How a three-helix minibinder meets a Lar family protein

The surface this binder covers is a mixed one. Its middle is greasy, built from a strand and one face of a helix. Around that lie two loops, one offering a proline and a phenylalanine, the other running from a greasy stretch into a pair of acidic residues. The target is a Lar family protein, and the binder is a minibinder of 87 residues. Every structure and every ranking here comes from computation, not from the bench, so each effect on binding is a forecast.

Target sequence: MAEELKPCPFCGCSMRLESNRDWHRIVGDHSAECVFLDSETIMVPAIKYQLEIAIADWNARAVPAGHVVVPRELLERLYSSDTATALMAAAELRALLSEQE

Starting binder sequence: SNKRFFIRIVRRNAERWRRFVERLLRRARDSGRRRRRYEEALRKIQEVLDMANALEAALAAGDDVSHVSLRRLSRRNRDGRRTILNQ

Computed backbone of the complex, before any changes:
């Protein structure tokens, strides 16, 4: 297992991988009230890279409240010795923070 | 939001299946039953995508998207998958 699957954000059940020659499946025993009706939550053809993409799709979550996603490049520019570069990065960060409000 | 996450999962999965079925149709030399099944599956996949787009637009407009509506999308997605798998 190269990457752990996050639990279902709706019902909290654990998720697992089940694969055969033809298909990869991301499977969870969702509660009866869950929006995901089938234990086979995501099913993709067993084609190169499709599993990794499906895992990434499942694990991608909304940023928690009170947090923002900041590009690494922006943070690197904040620490630039060039004052103009750093000031522009700070303005971009300020705009990004207000966008998340 | 969790609702937006759910709709994204369904949409991306339906898009992957559409591309896969379209490729099978372009490469199929069969006529008849197999071709009709894949064409039916594409219709069902498009219904899922249309519903997902409508629900996402409702969220963007600030409308409430009910749990029942999300489960209905899930049922449509299941129907499409079963058609592809001949189940």

On the target, the strand supplies I42, M43, V44 and P45, and the helix supplies Q50, I53, D57 and W58. One loop holds P9 and F10. The other runs from A32 through V35, F36 and L37 to the acidic D38 and E40. The binder reaches all this with helix 1 and helix 3. Helix 2 makes no steady contact. The starting design is the first reference.

The first round brings four mutations: R to Q at position 8, R to Q at position 16, R to F at position 23 and R to Y at position 71. In the reference, R8 hydrogen-bonds to the target backbone at D57 and A60. R16 packs on V44 and forms a salt bridge with D57, while R23 only grazes I47. On helix 3, R71 hydrogen-bonds to the backbone of A32 and C34 and packs on L37. The variant ranks far worse, and the reference stays. Q8 now only brushes R61, Q16 makes only light contacts, F23 finds nothing steady, and Y71 keeps just L37. The likeliest cause is the loss of the polar hold at positions 8 and 71, though the round cannot separate its mutations.

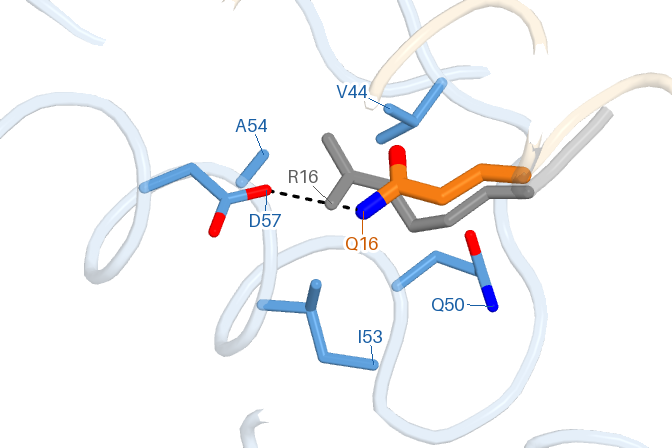
R16Q, with the old binder laid onto the new pose: old side chain gray, new one orange, and target residues V44, Q50, I53, A54 and D57 blue. Here and below, any dashes link polar atoms that lie close in one sampled model; the description keeps to bonds found in a majority of the models.

The next round makes N to D at position 2, F to L at position 5, E to S at position 39 and R to A at position 71. N2 hydrogen-bonds to the backbone of P9 and packs on F10, F5 packs on P9, W58 and R61, and R71 is the same anchor as before. E39, on helix 2, has no steady contact. This set underperforms in silico by a wide margin and is dropped. The model gives no binding pose firm enough to read, so new contacts cannot be described. Alanine's small, uncharged side chain cannot replace what R71 does, which may be part of the reason.

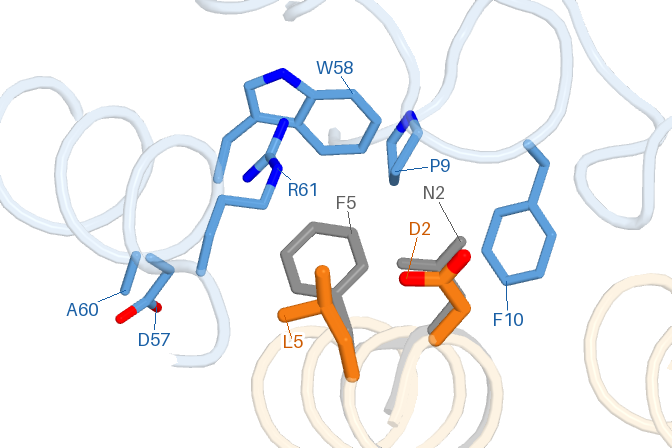
F5L and N2D, with the variant laid onto the earlier design's pose, near target residues P9, F10, D57, W58, A60 and R61.

Now come F to W at position 5, R to V at position 16, L to I at position 49 and R to E at position 75. F5 and R16 have the contacts already given, L49 on helix 2 touches nothing steadily, and R75 packs on L37. The combination ranks better and becomes the new reference, with all four mutations carried forward. W5 packs on F10 and F36 as well as P9, W58 and R61, and hydrogen-bonds to the backbone of D57 and W58. V16 gives up the salt bridge and packs on P45 and Q50 instead, and E75 still packs on L37. The larger aromatic ring at position 5 is a plausible contributor, but no variant isolates it.

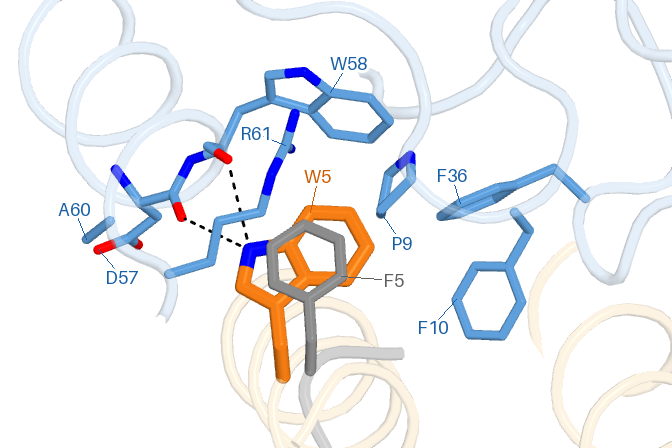
F5W beside target residues P9, F10, F36, D57, W58, A60 and R61.

Two tyrosines follow: V to Y at position 16 and R to Y at position 78. V16 packs on P45 and Q50, and R78 packs on L37 and forms a salt bridge with D38. Predicted affinity is lower, and the reference stands. Y16 actually touches more, packing on V44, Q50, I53 and A54 and hydrogen-bonding to D57, so its contacts do not explain the drop. Y78 still packs on D38 but, being uncharged, cannot form the salt bridge, which may be the cost.

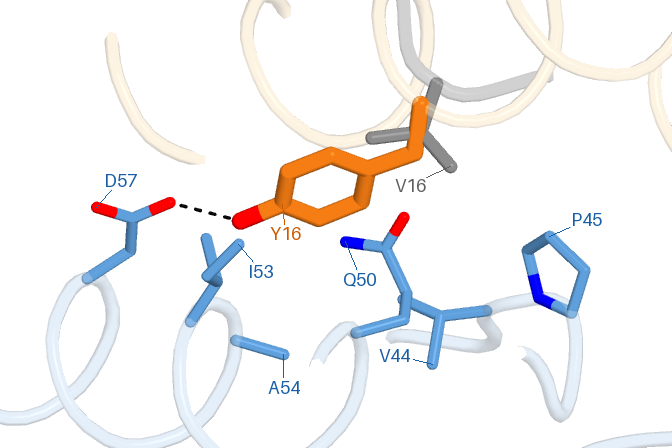
V16Y beside target residues V44, P45, Q50, I53, A54 and D57.

The following round combines W to L at position 5, R to E at position 8, R to M at position 82 and L to A at position 85. W5 has its broad aromatic contact and backbone hydrogen bonds, and R8 hydrogen-bonds to the backbone of A60. R82 forms a salt bridge with D38, and L85 packs on M43. The variant is predicted to diminish binding strongly, so nothing is kept. No reliable pose emerges, and the individual losses cannot be traced. In general terms, a negative charge at position 8 is a poor prospect so near D57.

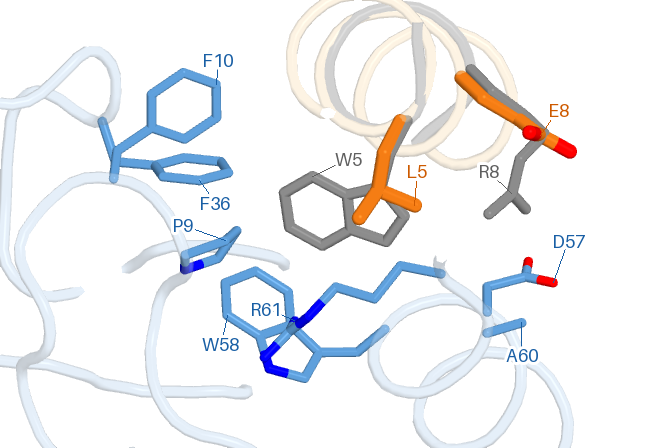
W5L and R8E, with the variant laid onto the earlier design's pose, near target residues P9, F10, F36, D57, W58, A60 and R61.

Helix 3 is next, with H to L at position 67 and S to L at position 74. H67 hydrogen-bonds to the backbone of E33 and packs on V35. S74 hydrogen-bonds to the backbone of V35 and packs on L37. The pair outperforms the reference in silico and replaces it, so both leucines are carried forward. L74 packs on F36 and L37, while L67 makes only light contact with F10 and V35. Nearby, R78 now packs on E40. Trading polar contacts for greasy ones seems to suit this part of the loop, and L74 shows the clearer new packing, but the two were not tested apart.

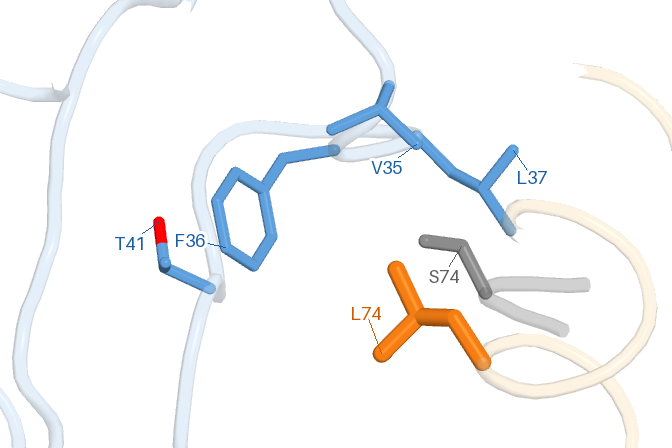
S74L beside target residues V35, F36, L37 and T41.

A milder pair comes next: I to L at position 9 and E to R at position 40. I9, on helix 1, packs on I42 and D57, while E40 of the binder, on helix 2, has no steady target contact. The outcome is about level with the reference, which stays in place. L9 also packs on F36 and W58, while R12 loses its packing on D57. Isoleucine and leucine are alike in size and greasiness, which fits a result this flat, and R40 still touches nothing steadily.

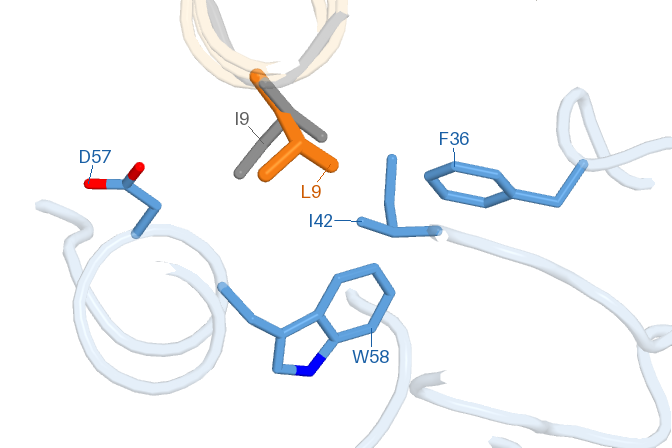
I9L beside target residues F36, I42, D57 and W58.

This round pairs W to L at position 5 with R to A at position 71. W5 packs on P9, F10, F36, W58 and R61 and hydrogen-bonds to the backbone of W58. R71 hydrogen-bonds to the backbone of E33 and C34 and packs on V35 and L37. The variant ranks far worse and is set aside. L5 keeps only P9 and R61, and A71 has no steady contact. Both replacements are smaller and lack the polar groups of the originals, a likely reason, although the damage cannot be divided between them.

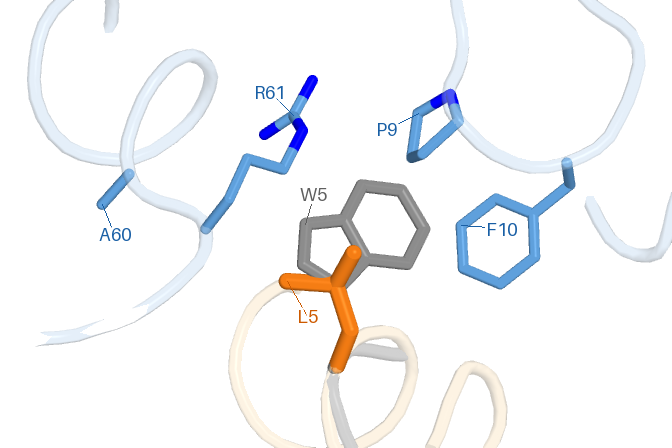
W5L, with the old binder laid onto the new pose, near target residues P9, F10, A60 and R61.

Next are W to F at position 17 and R to E at position 71. W17 hydrogen-bonds to the backbone of M43 and packs on M43, V44 and P45, and R71 is the same loop anchor. The pair is predicted to diminish binding by a large margin, and the reference holds. F17 packs on W23, M43 and P45 without the hydrogen bond. E71 still packs on V35 and L37 but loses its backbone hydrogen bonds, and R78 lets go of E40. Putting a negative charge near the target's own E33 probably hurts.

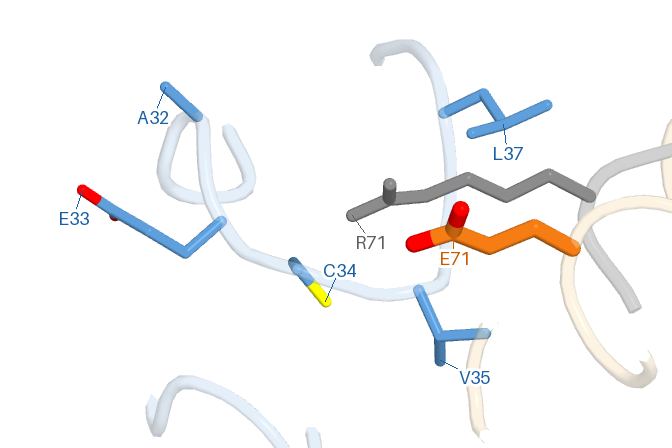
R71E beside target residues A32, E33, C34, V35 and L37.

Helix 1 then takes F to K at position 6 and N to M at position 13. F6 packs on F10, V35 and F36, and N13 hydrogen-bonds to the backbone of M43. The variant underperforms badly in silico and is not adopted. Its predicted placement is too uncertain to read contacts from. A charged lysine is a poor match for the greasy patch that F6 fills, and methionine cannot supply asparagine's hydrogen bond. Either could matter.

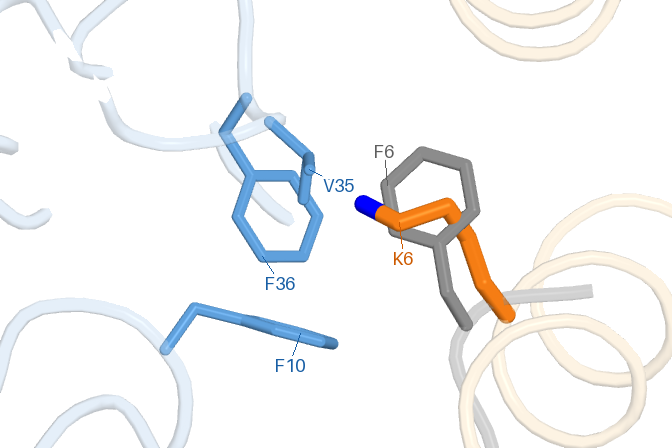
F6K beside target residues F10, V35 and F36.

Four mutations arrive together here: W to F at position 5, N to Y at position 13, W to M at position 17 and L to I at position 85. W5, N13 and W17 have the contacts described above, and L85 only grazes M43. The set ranks far worse, leaving the reference unchanged. Again the model does not settle on a pose. Phenylalanine and methionine are smaller than the tryptophans they replace and cannot form the same hydrogen bonds, which may contribute.

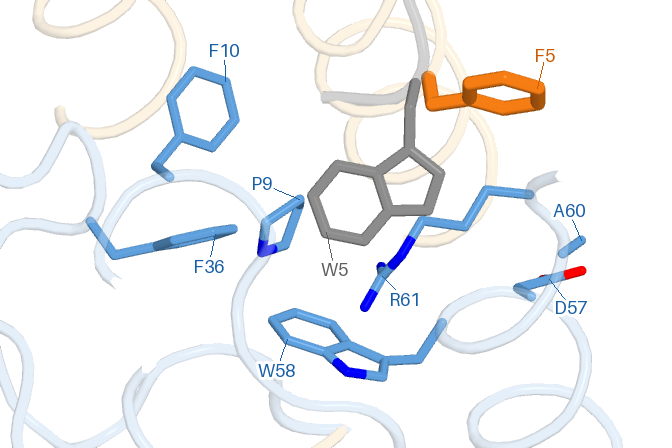
W5F, with the variant laid onto the earlier design's pose, near target residues P9, F10, F36, D57, W58, A60 and R61.

In this round, W to V at position 17 joins L to I at position 74. W17 holds the M43 backbone and packs along the strand, and L74 packs on F36 and L37. Predicted affinity is lower, so the reference remains. V17 barely reaches M43, and I74 keeps F36 but loses L37. Farther off, N2 loses its hydrogen bond to P9, and R78 loses E40. Valine is much smaller than tryptophan, a likely source of the loss at position 17.

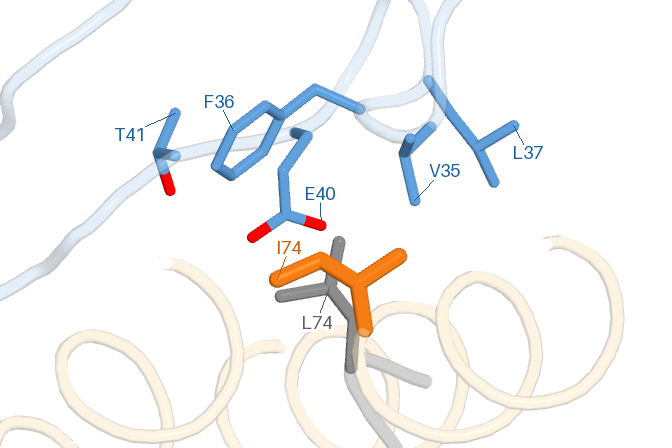
L74I beside target residues V35, F36, L37, E40 and T41.

Another set of four follows: K to F at position 3, V to I at position 16, W to P at position 17 and R to Y at position 82. K3 only brushes F10, V16 packs on P45 and Q50, W17 is the strand contact just described, and R82 has no steady contact in this reference. The result is far worse, and none of the set is kept. No trustworthy pose is available to compare. Proline lacks tryptophan's aromatic bulk and fits poorly within a helix, so W17P is a reasonable suspect, but not an isolated one.

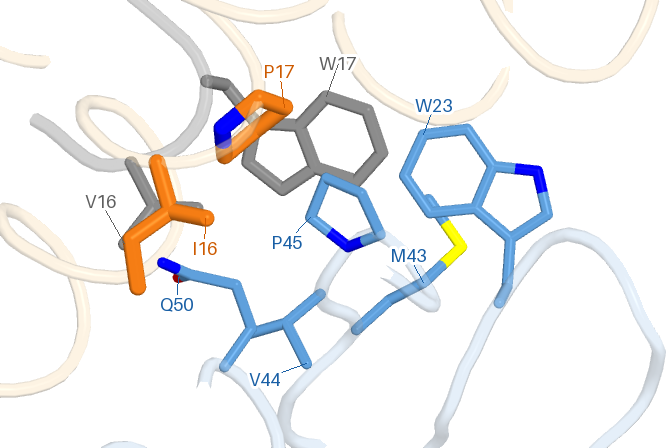
V16I and W17P beside target residues W23, M43, V44, P45 and Q50.

The next two mutations are W to M at position 5 and R to W at position 23. W5 has its broad contact around P9, F10, F36, W58 and R61, whereas R23 barely meets I47. The variant ranks far worse, and the reference is retained. M5 packs on P9, F10 and R61 but loses F36, W58 and the backbone hydrogen bond. N2 also loses its contacts with P9, and W23 of the binder finds no steady partner. Methionine has neither the aromatic ring nor the hydrogen-bonding group of tryptophan, which probably explains part of the fall.

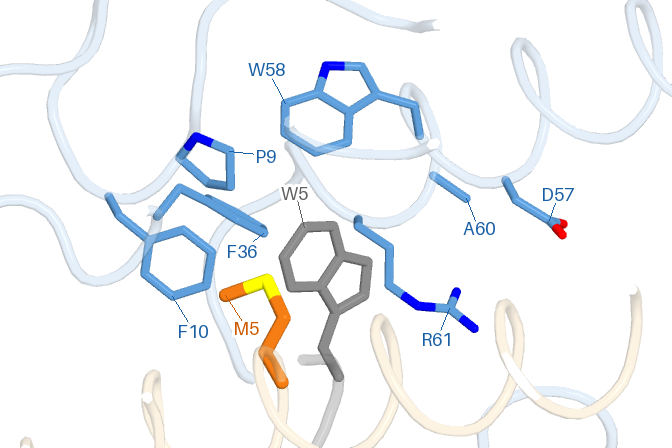
W5M beside target residues P9, F10, F36, D57, W58, A60 and R61.

Polar replacements are tried on both helices, F to R at position 6 and L to H at position 70. F6 packs on F10, V35 and F36, and L70 packs on V35. This pair is predicted to weaken binding greatly, so the reference is kept. R6 still packs on F10 and V35 but loses F36, H70 still packs on V35, and N2 again loses P9. The likely problem is the placing of polar or charged groups against a greasy surface, since much of the packing itself survives.

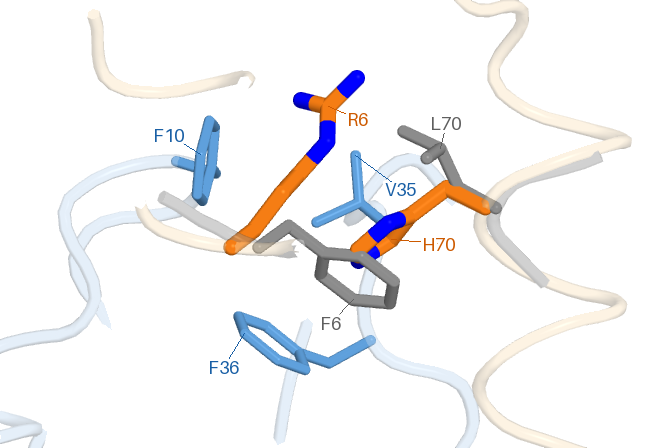
F6R and L70H beside target residues F10, V35 and F36.

This time the mutations are I to T at position 9, L to W at position 67, R to I at position 71 and R to Y at position 78. I9 packs on I42 and D57, L67 lightly touches F10 and V35, and R71 anchors the loop. R78 forms salt bridges with D38 and E40, packs on E40 and hydrogen-bonds to the backbone of T41. The set falls far below the reference and is discarded. The modelled complex is too uncertain for its contacts to be compared. Removing two positive charges from beside an acidic loop is one plausible reason.

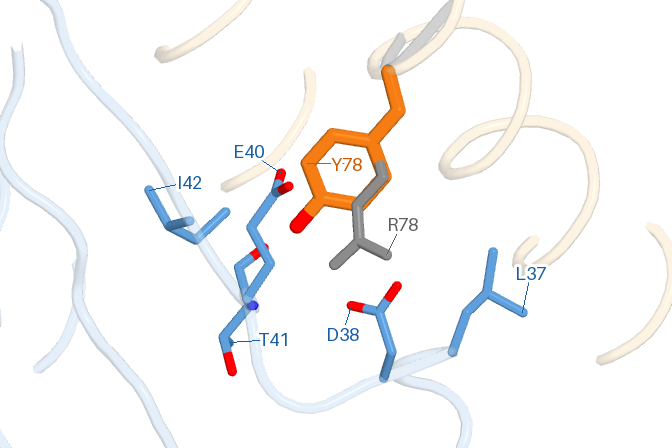
R78Y, with the variant laid onto the earlier design's pose, near target residues L37, D38, E40, T41 and I42.

Next come I to V at position 9, E to D at position 75, R to M at position 78 and L to V at position 85. I9 and R78 have the contacts just listed, E75 packs on L37, and L85 grazes M43. The variant ranks worse, and the reference stands. V9 keeps I42 but not D57, D75 and V85 have no steady contact, and M78 barely touches E40. Uncharged methionine cannot pair with D38 and E40, probably an important part of the loss.

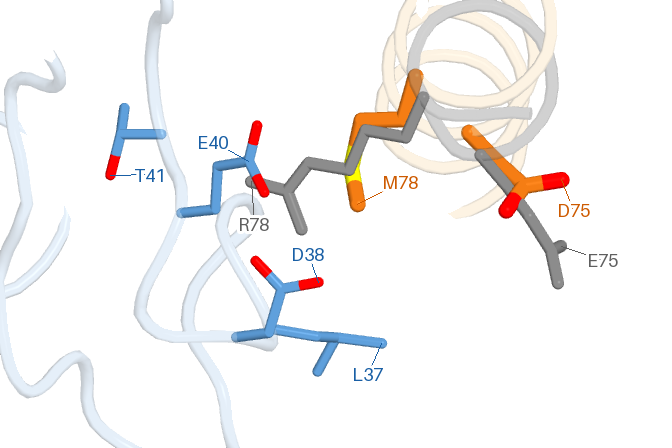
R78M and E75D beside target residues L37, D38, E40 and T41.

The round after that makes N to D at position 2 and L to S at position 74. N2 hydrogen-bonds to the backbone of P9 and packs on P9 and F10, and L74 packs on F36 and L37. The pair underperforms the reference, which is kept. D2 still packs on P9 and F10 but loses the hydrogen bond. S74 hydrogen-bonds to the backbone of V35 and packs on L37 but gives up F36, while R78 loses E40. Serine is small and polar, so it probably covers the greasy loop less well.

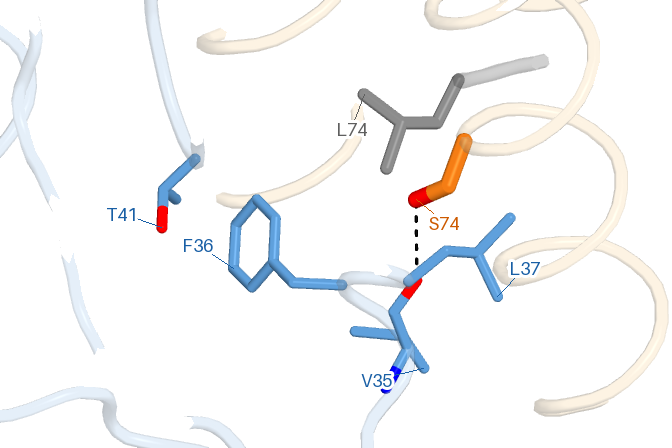
L74S beside target residues V35, F36, L37 and T41.

The best design overall is therefore the one reached with the two leucines at positions 67 and 74, on top of W5, V16, I49 and E75. It ranks far better than the starting design, and its interface is modelled with confidence.

Final binder sequence: SNKRWFIRIVRRNAEVWRRFVERLLRRARDSGRRRRRYEEALRKIQEVIDMANALEAALAAGDDVSLVSLRRLLERNRDGRRTILNQ

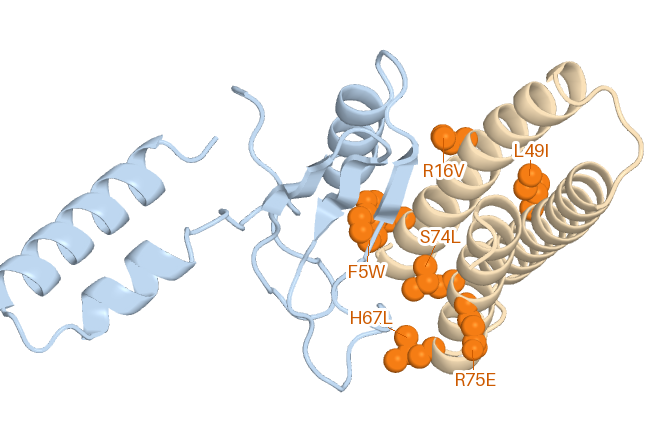
The whole final complex, with the target pale blue, the binder pale orange, and the side chains that differ from the start shown as orange spheres.

What this target wants from a binder, as far as the predictions go, is a greasy core held at its edges by well-placed polar groups. On helix 1, they favor tryptophan at position 5, against P9, F10, F36 and W58. Leucine, methionine and phenylalanine there all appear in variants that rank far worse, though always with other mutations. Position 6 favors phenylalanine, and both positively charged replacements sit in failing pairs. Position 9 accepts isoleucine or leucine, while threonine and valine appear only in losing sets. Tryptophan suits position 17, facing M43, V44 and P45, and no replacement tried there belongs to a better design. Valine works at position 16, where the original salt bridge to D57 proves dispensable in the winning combination.

Polar contacts matter where they meet the target's backbone or its acids. N2 reaches P9, R8 reaches A60, and N13 reaches M43. On helix 3, arginine at position 71 grips the loop at E33 and C34, and arginine at position 78 pairs with D38 and E40. Every variant that replaces either arginine ranks lower, but none changes it alone. Leucine at position 74 is favored over serine or isoleucine for covering F36 and L37, again with partner mutations present.

The things to avoid are charge against F10, V35 and F36, small side chains where tryptophan fills space, and loss of positive charge beside the acidic loop. More contact is no guarantee either, as tyrosine at position 16 shows. Testing single mutations at positions 5, 17, 71 and 78 would show how much each one truly carries.